The target is a winged helix-turn-helix domain from Haloferacales, possibly one domain of a larger protein. Its site is mostly helical, with an acidic stretch, exposed hydrophobic side chains and a pair of arginines beside a loop near the N-terminus.

Target sequence: MYNPTNRSLGPLSGDAYEILLTAIEPSEGIAPEKALGNLREEGFSDGDAEFAIERLLLRGYLYEVDGELFITERAGSSSE

The starting binder is an antibody Fv: VH: EVQLVQSGAEVKKPGESLKISCKGSGYTRTPHSIGWVRQMPGKGLEWMGFIFPWLSYTNYAPSFQGQVTISADKSISTAYLQWSSLKASDTAMYYCARSGLDEKGRARASWGQGTLVTVSS VL: DIQMTQSPSSLSASVGDRVTITCRASQSIGDDLAWYQQKPGKAPKLLIYAADILQSGVPSRFSGSGSGTDFTLTISSLQPEDFATYYCQQLDSAQLTFGQGTKVEIK

Predicted complex (target, then binder):
Amino acid sequence: MYNPTNRSLGPLSGDAYEILLTAIEPSEGIAPEKALGNLREEGFSDGDAEFAIERLLLRGYLYEVDGELFITERAGSSSE
Amino acid sequence: EVQLVQSGAEVKKPGESLKISCKGSGYTRTPHSIGWVRQMPGKGLEWMGFIFPWLSYTNYAPSFQGQVTISADKSISTAYLQWSSLKASDTAMYYCARSGLDEKGRARASWGQGTLVTVSS
Amino acid sequence: DIQMTQSPSSLSASVGDRVTITCRASQSIGDDLAWYQQKPGKAPKLLIYAADILQSGVPSRFSGSGSGTDFTLTISSLQPEDFATYYCQQLDSAQLTFGQGTKVEIK
Repeated sequence: MYNPTNRSLGPLSGDAYEILLTAIEPSEGIAPEKALGNLREEGFSDGDAEFAIERLLLRGYLYEVDGELFITERAGSSSE
Repeated sequence: EVQLVQSGAEVKKPGESLKISCKGSGYTRTPHSIGWVRQMPGKGLEWMGFIFPWLSYTNYAPSFQGQVTISADKSISTAYLQWSSLKASDTAMYYCARSGLDEKGRARASWGQGTLVTVSS
Repeated sequence: DIQMTQSPSSLSASVGDRVTITCRASQSIGDDLAWYQQKPGKAPKLLIYAADILQSGVPSRFSGSGSGTDFTLTISSLQPEDFATYYCQQLDSAQLTFGQGTKVEIK
């Protein structure tokens, strides 16, 4: 598994991560379309929502298994 | 290493259609987009847009919306850039690009070798 | 969209010189910035991602710094093979944007 960096995400990716932390149970996956829906409800355009998910996957804040998204435990699963 | 191989150079006339391709080889572990970049002769890099096949989404930079079509065929790991009616001002080098993770989980960016499109009477 | 302004647009330097290129974003992008090197007739090559992480296989004389709006690419000791054009790119917004480029010429 790719370890996320401790570096600051950009504002859009950072906001997306905080939103998804609320929407995704640490041990459960979420369908991508529901994750996109959560981001759109918070004001993301379709493009920014889709791109933010890709960035979070690339930066290791999320991972994908069998078509579902999961929060990476080491990146942001702690009690913050 | 993942490589992107683009279709060959094209010489076209104004008004003709064109579809160029970008084929990925090698394994990728994560969903990823494939982007297209224009470089006009002697000029800098211009972002055109991307397709994210996993979510079936295509996004265009405003100046390219309605000017080109970006599409993909996941079954052969290929993305496309398409014009319905070329103009002389479409003369440029076109690159595809992709970010992804290698087998060891390290970030990689891959660029195709470029496709030179020349549109002249 | 987010505009990226590079400085200078070109420079000339000698082998062994320290070279600094800057990039400014029109709004904060956190660390979502990449640096690319492009040689004539070739595709761009990723040097640095996440503002300061060196891509595998890139010589250690290249480094990046900055966060937010102001970013720097540094070549600590310029080599003949470093003559190229360098671009920054923001990756915070889906409307990706490049700086206009900096051409580095060897004296």

H: and L: mark the binder's heavy and light chains, and unprefixed residues belong to the target. Numbering runs sequentially along each chain, without an antibody scheme. All structures and binding outcomes here are computed rather than measured.

## Trial 1: H:p.Leu101Phe

For the H:p.Leu101Phe variant, predicted affinity holds steady. Either side chain at this CDR-H3 position rests against Leu58, and the ring finds no new partner. The starting sequence remains the working design.

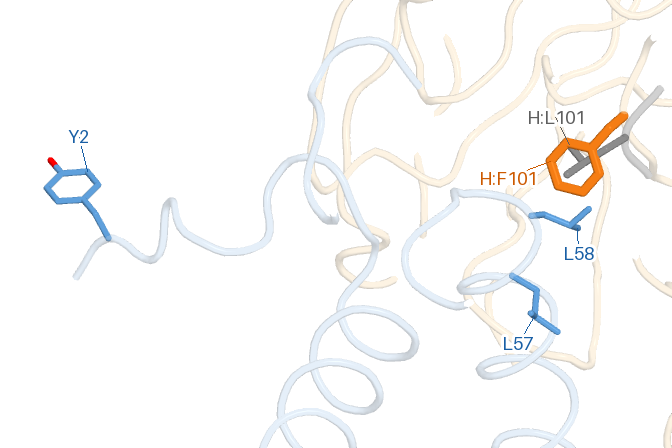
H:p.Leu101Phe near Tyr2, Leu57 and Leu58, with the old side chain gray, the new one orange and target residues blue. Dashes in these pictures mark polar contacts in a single prediction; some don't hold up in repeat predictions, and the text doesn't count them.

## Trial 2: L:p.Ala94Pro

L:p.Ala94Pro is predicted to favor binding. In CDR-L3, alanine touches Gly47 and Phe51 and makes a backbone hydrogen bond to Asp48. Proline gives up that bond and sits against Leu12 and Phe51, while H:Phe52 also reaches Phe51. The rigid, nonpolar ring probably suits this hydrophobic patch. The edit joins the working design.

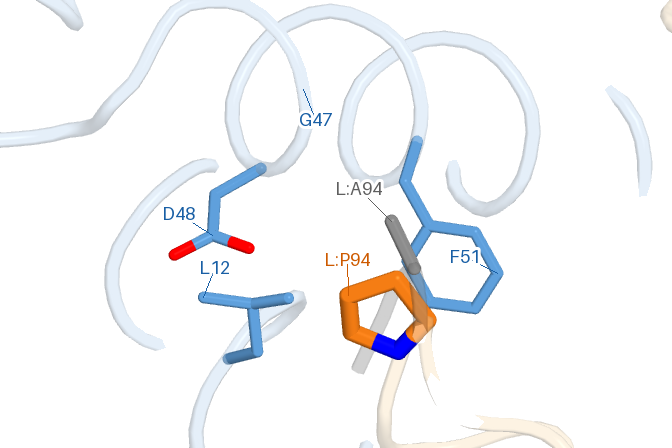
L:p.Ala94Pro with Leu12, Gly47, Asp48 and Phe51.

## Trial 3: H:p.Gly100Phe/L:p.Ile53Ser

H:p.Gly100Phe/L:p.Ile53Ser leaves modelled binding as it is. The CDR-H3 phenylalanine only grazes Leu58, as glycine does, and the CDR-L2 serine loses isoleucine's contact with Arg7. Neither position seems to contribute much, and neither edit is kept.

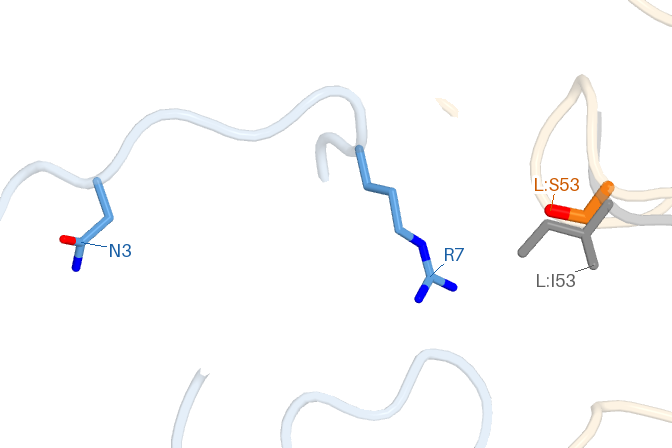
L:p.Ile53Ser with Asn3 and Arg7.

## Trial 4: H:p.Thr30Tyr/L:p.Pro94Tyr

The computed verdict on H:p.Thr30Tyr/L:p.Pro94Tyr is a severely impaired binder. H:Tyr30 in CDR-H1 adds Tyr63 to threonine's Glu64 contact. L:Tyr94 keeps Phe51 but trades Leu12 for Gly47 and Asp48. Meanwhile H:Phe50 loses Phe51 and H:Trp54 loses Glu50, suggesting that added bulk shifts the fit. Either edit could be responsible, and both are dropped.

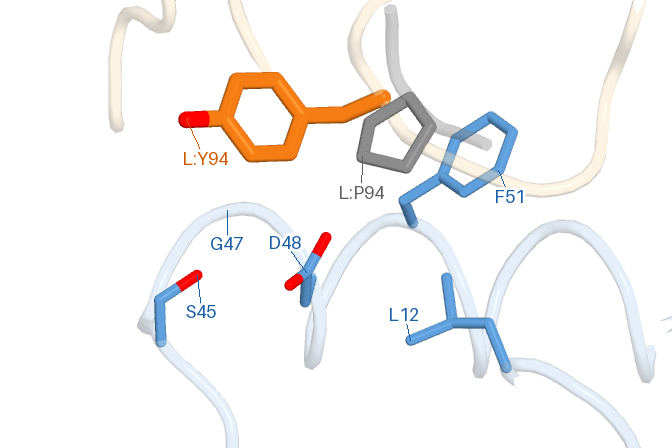
L:p.Pro94Tyr with Leu12, Gly47, Asp48 and Phe51.

## Trial 5: H:p.Pro31Leu/H:p.Leu55Asp

With H:p.Pro31Leu/H:p.Leu55Asp, predicted affinity goes up. H:Pro31 has no stable contact, whereas leucine lies against Glu50 and Glu54, and neighboring H:Thr30 gains a hydrogen bond to Glu64. In CDR-H2, H:Asp55 gives up leucine's contacts with Leu36, Asp46 and Glu50 and puts a negative charge near Glu50. That looks unfavorable, so the gain may come from CDR-H1, but the edits are not tested separately. Both enter the working design.

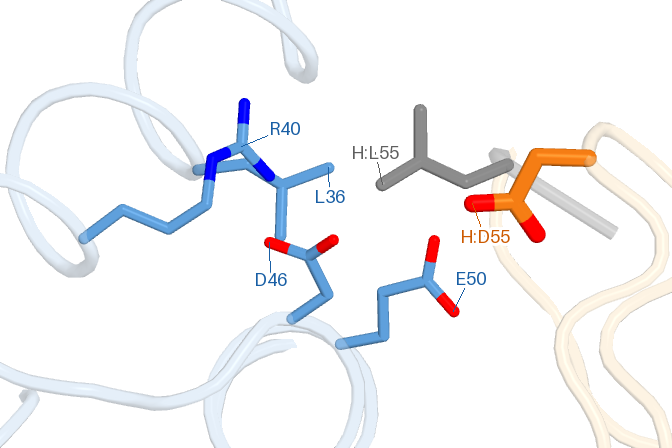
H:p.Leu55Asp with Leu36, Arg40, Asp46 and Glu50.

## Trial 6: H:p.Asp55Tyr/L:p.Asp92Ser

For H:p.Asp55Tyr/L:p.Asp92Ser, expected affinity stays about level. Tyrosine removes the like charge, leans on Glu50 and hydrogen bonds to Glu33. However, H:Trp54 loses Glu33 and Leu36, and the CDR-L3 serine only brushes Gly10, where aspartate packs. Gains and losses may cancel. The pair is not kept.

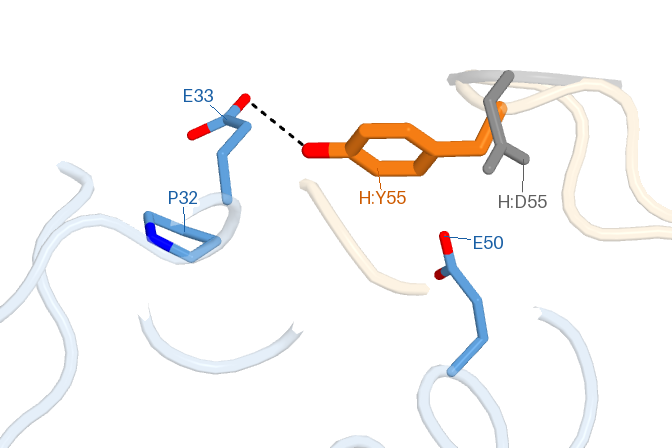
H:p.Asp55Tyr with Pro32, Glu33 and Glu50.

## Trial 7: H:p.Leu31Val

H:p.Leu31Val is neutral for predicted binding. Valine keeps Glu54 and exchanges Glu50 for Leu57 and Leu58, so either aliphatic side chain apparently finds a place along this helix. Leucine stays.

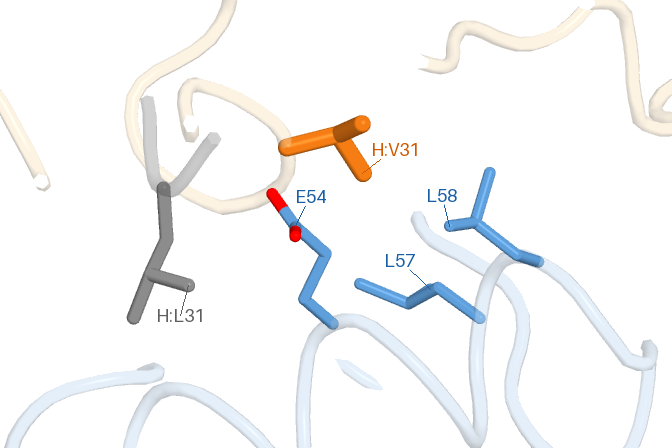
H:p.Leu31Val with Glu54, Leu57 and Leu58, the old binder overlaid on the new pose.

## Trial 8: H:p.Asp55Phe/H:p.Leu101Met

H:p.Asp55Phe/H:p.Leu101Met greatly weakens modelled binding. Phenylalanine replaces the charge near Glu50 with packing against Glu33, Leu36 and Glu50, while H:Trp54 swaps its packing against Glu33 and Leu36 for a hydrogen bond to Glu33. Methionine meets Leu58 as leucine does. H:Trp54 loses the same packing in trial 6, so the contacts do not explain this drop. Both edits are discarded.

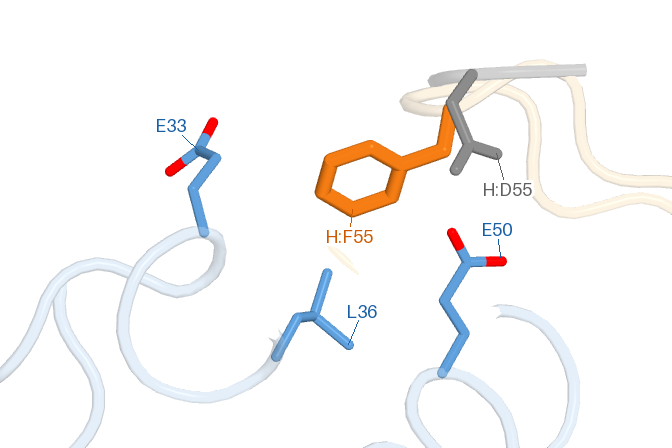
H:p.Asp55Phe with Glu33, Leu36 and Glu50.

## Trial 9: H:p.Arg29Tyr/L:p.Asp92Tyr

H:p.Arg29Tyr/L:p.Asp92Tyr comes out as a much poorer binder in the prediction. In CDR-H1, arginine's salt bridge to Glu54 gives way to tyrosine contacts with Leu57 and Glu64. L:Tyr92 keeps Gly10 and adds Pro11, but L:Asp31 and L:Asp32 lose their hydrogen bonds to the Ser8 and Gly10 backbone. A looser hold on that loop may contribute, though the blame cannot be divided. Neither edit is kept.

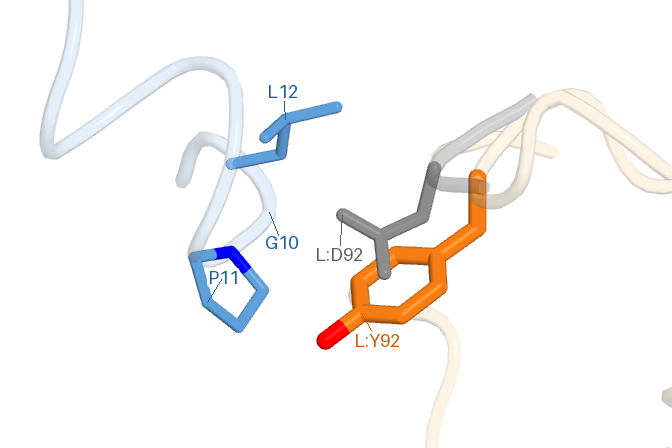
L:p.Asp92Tyr with Gly10, Pro11 and Leu12.

## Trial 10: L:p.Ala50Ser/L:p.Ser93Gln

With L:p.Ala50Ser/L:p.Ser93Gln, computed affinity is flat. The CDR-L2 serine turns alanine's packing against Arg59 into a hydrogen bond, perhaps worth little in competition with water. L:Gln93 skims Leu12 and Phe51, hardly more engaged than the serine it replaces. The working design is unchanged.

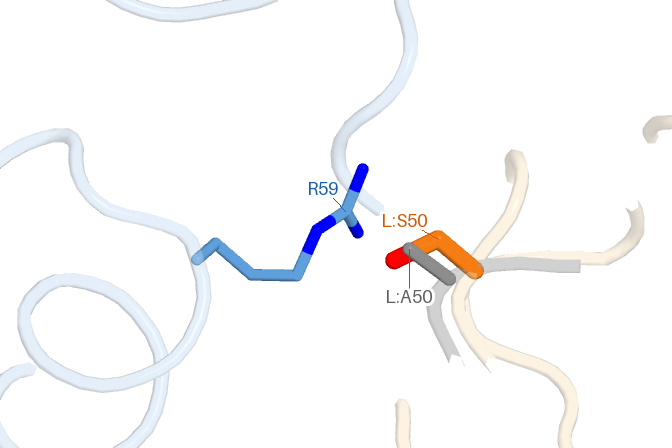
L:p.Ala50Ser with Arg59.

## Trial 11: H:p.Arg29Ile

For H:p.Arg29Ile, predicted affinity is essentially unchanged. Isoleucine loses the Glu54 salt bridge and finds no lasting contact, while L:Asp92 gains a hydrogen bond to the Leu12 backbone. The bridge therefore appears dispensable, although arginine stays.

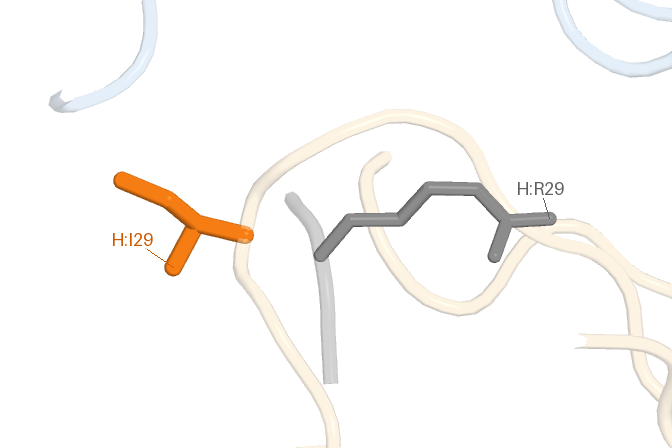
H:p.Arg29Ile, the old binder overlaid on the new pose, with no target residue close enough to draw.

## Trial 12: H:p.Arg29Phe

H:p.Arg29Phe is strongly unfavorable for predicted binding. Phenylalanine also loses the salt bridge without finding a partner, but the isoleucine result argues against that as the whole cause. Here H:Thr30 additionally loses its hydrogen bond to Glu64, so the ring may disturb CDR-H1. The edit is rejected.

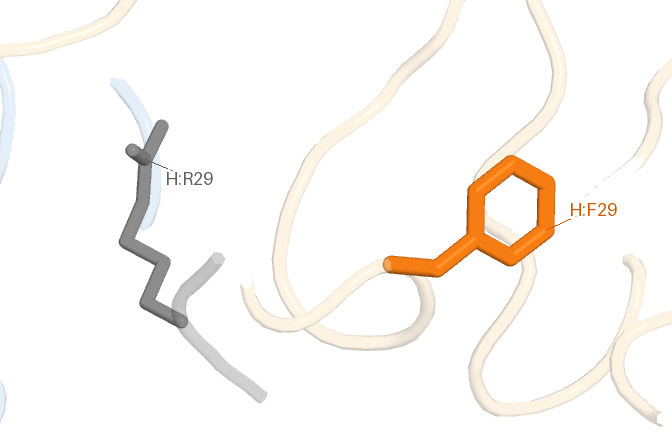
H:p.Arg29Phe, the old binder overlaid on the new pose, with no target residue in drawing range.

## Trial 13: L:p.Leu91Glu

L:p.Leu91Glu leaves expected binding about where it is. This CDR-L3 glutamate preserves leucine's packing and backbone hydrogen bond with Arg55 and adds a salt bridge. Since L:Asp32 already pairs with Arg55, another acid may only repay its desolvation cost. Leucine remains.

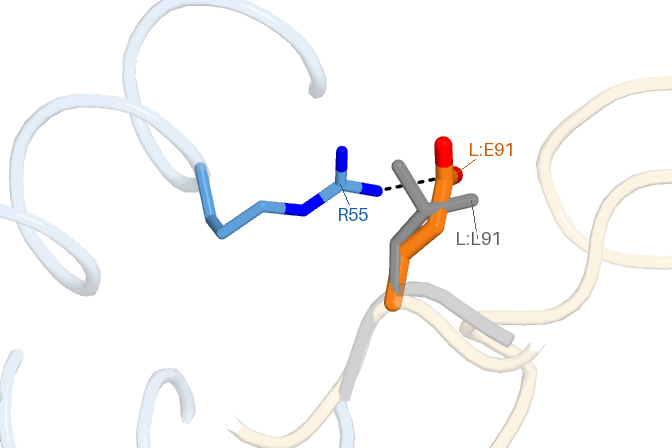
L:p.Leu91Glu with Arg55.

## Trial 14: L:p.Ile53Leu

The modelled verdict on L:p.Ile53Leu is an equivalent binder. Isoleucine now only grazes Arg7, while leucine settles against Tyr2 and Arg7. As in trial 3, contact at this edge seems to matter little. The edit is not kept.

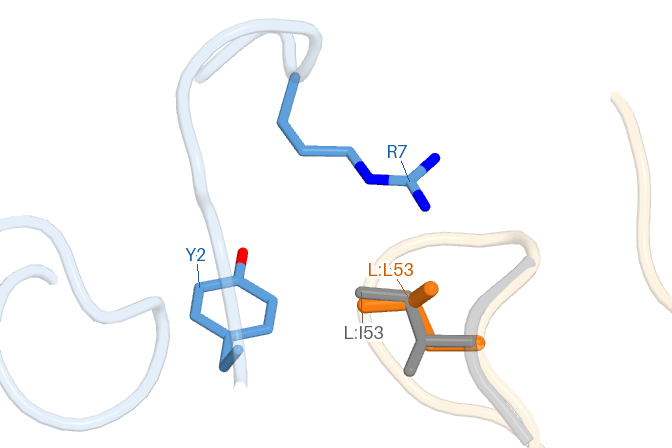
L:p.Ile53Leu with Tyr2 and Arg7.

## Trial 15: H:p.Phe52Leu

With H:p.Phe52Leu, predicted affinity goes down. The CDR-H2 phenylalanine spans Glu50, Phe51 and Glu54, but leucine reaches only Glu50, and the H:Thr30 hydrogen bond to Glu64 disappears. The broad ring probably covers this helix face better, and it stays.

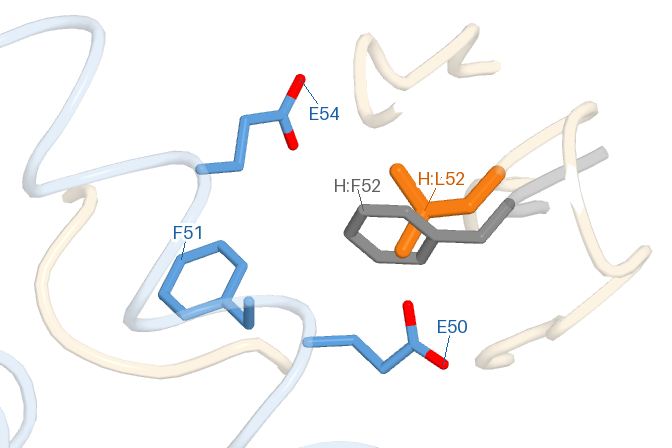
H:p.Phe52Leu with Glu50, Phe51 and Glu54.

## Trial 16: H:p.Tyr57Leu/L:p.Asp32Glu

For H:p.Tyr57Leu/L:p.Asp32Glu, computed affinity improves. In CDR-H2, leucine meets Asp46, Gly47 and Glu50, where tyrosine meets only Gly47. In CDR-L1, glutamate retains the salt bridges to Arg55 and Arg59 and the hydrogen bond to the Gly10 backbone, and adds packing against Leu9 and Gly10, plausibly through its extra methylene. L:Asp31 also gains a salt bridge to Arg59. Neither edit can be credited alone, and both join the working design.

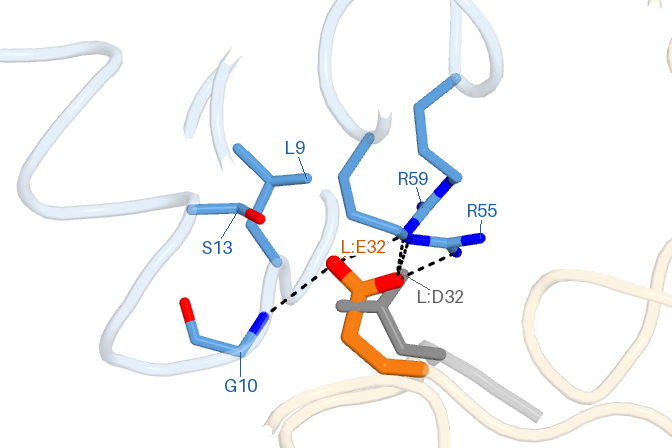
L:p.Asp32Glu with Leu9, Gly10, Ser13, Arg55 and Arg59.

## Trial 17: H:p.Arg29Phe/H:p.Trp54Tyr

H:p.Arg29Phe/H:p.Trp54Tyr is unfavorable for modelled binding. Phenylalanine forfeits arginine's contacts with Glu54 and Leu57, and H:Thr30 again lets go of Glu64. The CDR-H2 tyrosine hydrogen bonds to Glu33 but lacks tryptophan's bond to Glu50 and its packing across Glu33, Leu36 and Glu50. Because H:p.Arg29Phe is harmful alone in trial 12, tyrosine's own effect is unclear. Both are dropped.

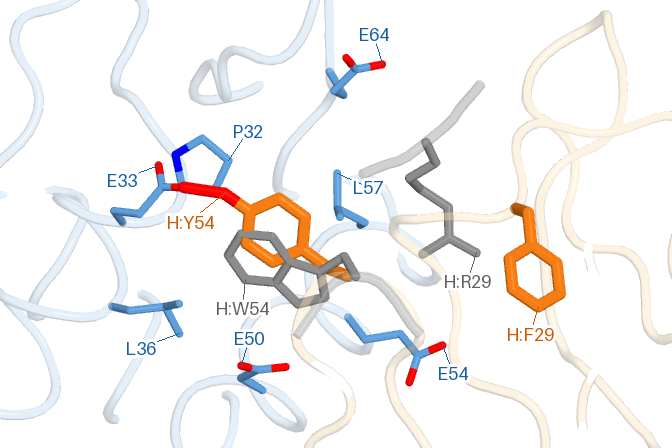
H:p.Arg29Phe/H:p.Trp54Tyr with Glu33, Leu36, Glu50, Glu54, Leu57 and Glu64.

## What the predictions favor

The best design carries H:p.Pro31Leu/H:p.Leu55Asp/H:p.Tyr57Leu/L:p.Asp32Glu/L:p.Ala94Pro. It is predicted to bind far better than the start, with a confidently modelled interface.

Final sequence: VH: EVQLVQSGAEVKKPGESLKISCKGSGYTRTLHSIGWVRQMPGKGLEWMGFIFPWDSLTNYAPSFQGQVTISADKSISTAYLQWSSLKASDTAMYYCARSGLDEKGRARASWGQGTLVTVSS VL: DIQMTQSPSSLSASVGDRVTITCRASQSIGDELAWYQQKPGKAPKLLIYAADILQSGVPSRFSGSGSGTDFTLTISSLQPEDFATYYCQQLDSPQLTFGQGTKVEIK

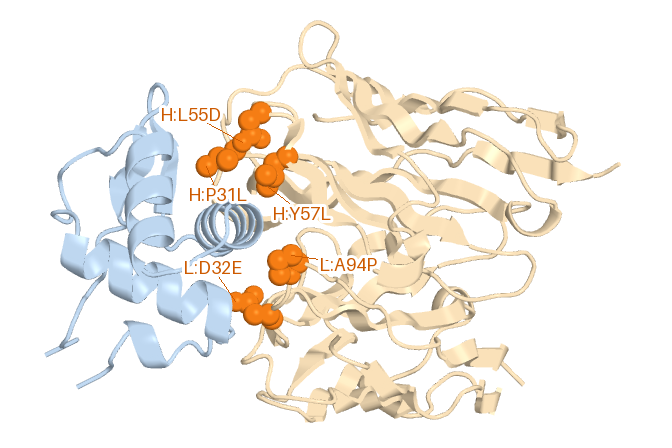
The final complex, with the target pale blue, the binder pale orange and side chains that differ from the start as orange spheres.

On the heavy chain, the predictions favor nonpolar coverage of the helix running from Asp46 to Leu58: an aromatic at H:52, aliphatic residues at H:31 and H:57, and leucine or phenylalanine at H:101. H:Trp54 extends the contact to Glu33 and Leu36, while small polar H:Thr30 and H:Ser33 hydrogen bond to Glu64 and Glu54. Evidence for H:57 comes only from a paired edit, and H:Asp55, also part of a pair, does not establish a preference for acid.

On the light chain, they favor acids at L:31 and L:32 that face the Arg55 and Arg59 patch and hold the Ser8 to Gly10 backbone, with a compact proline at L:94 against Leu12 and Phe51.

They disfavor phenylalanine at H:29 and shrinking H:52 to leucine. Tyrosine at H:29, H:30, L:92 or L:94 is suspect from paired edits only, as is H:Phe55 with H:Met101. Extra contacts at L:50, L:53 or L:91 bring no clear predicted gain.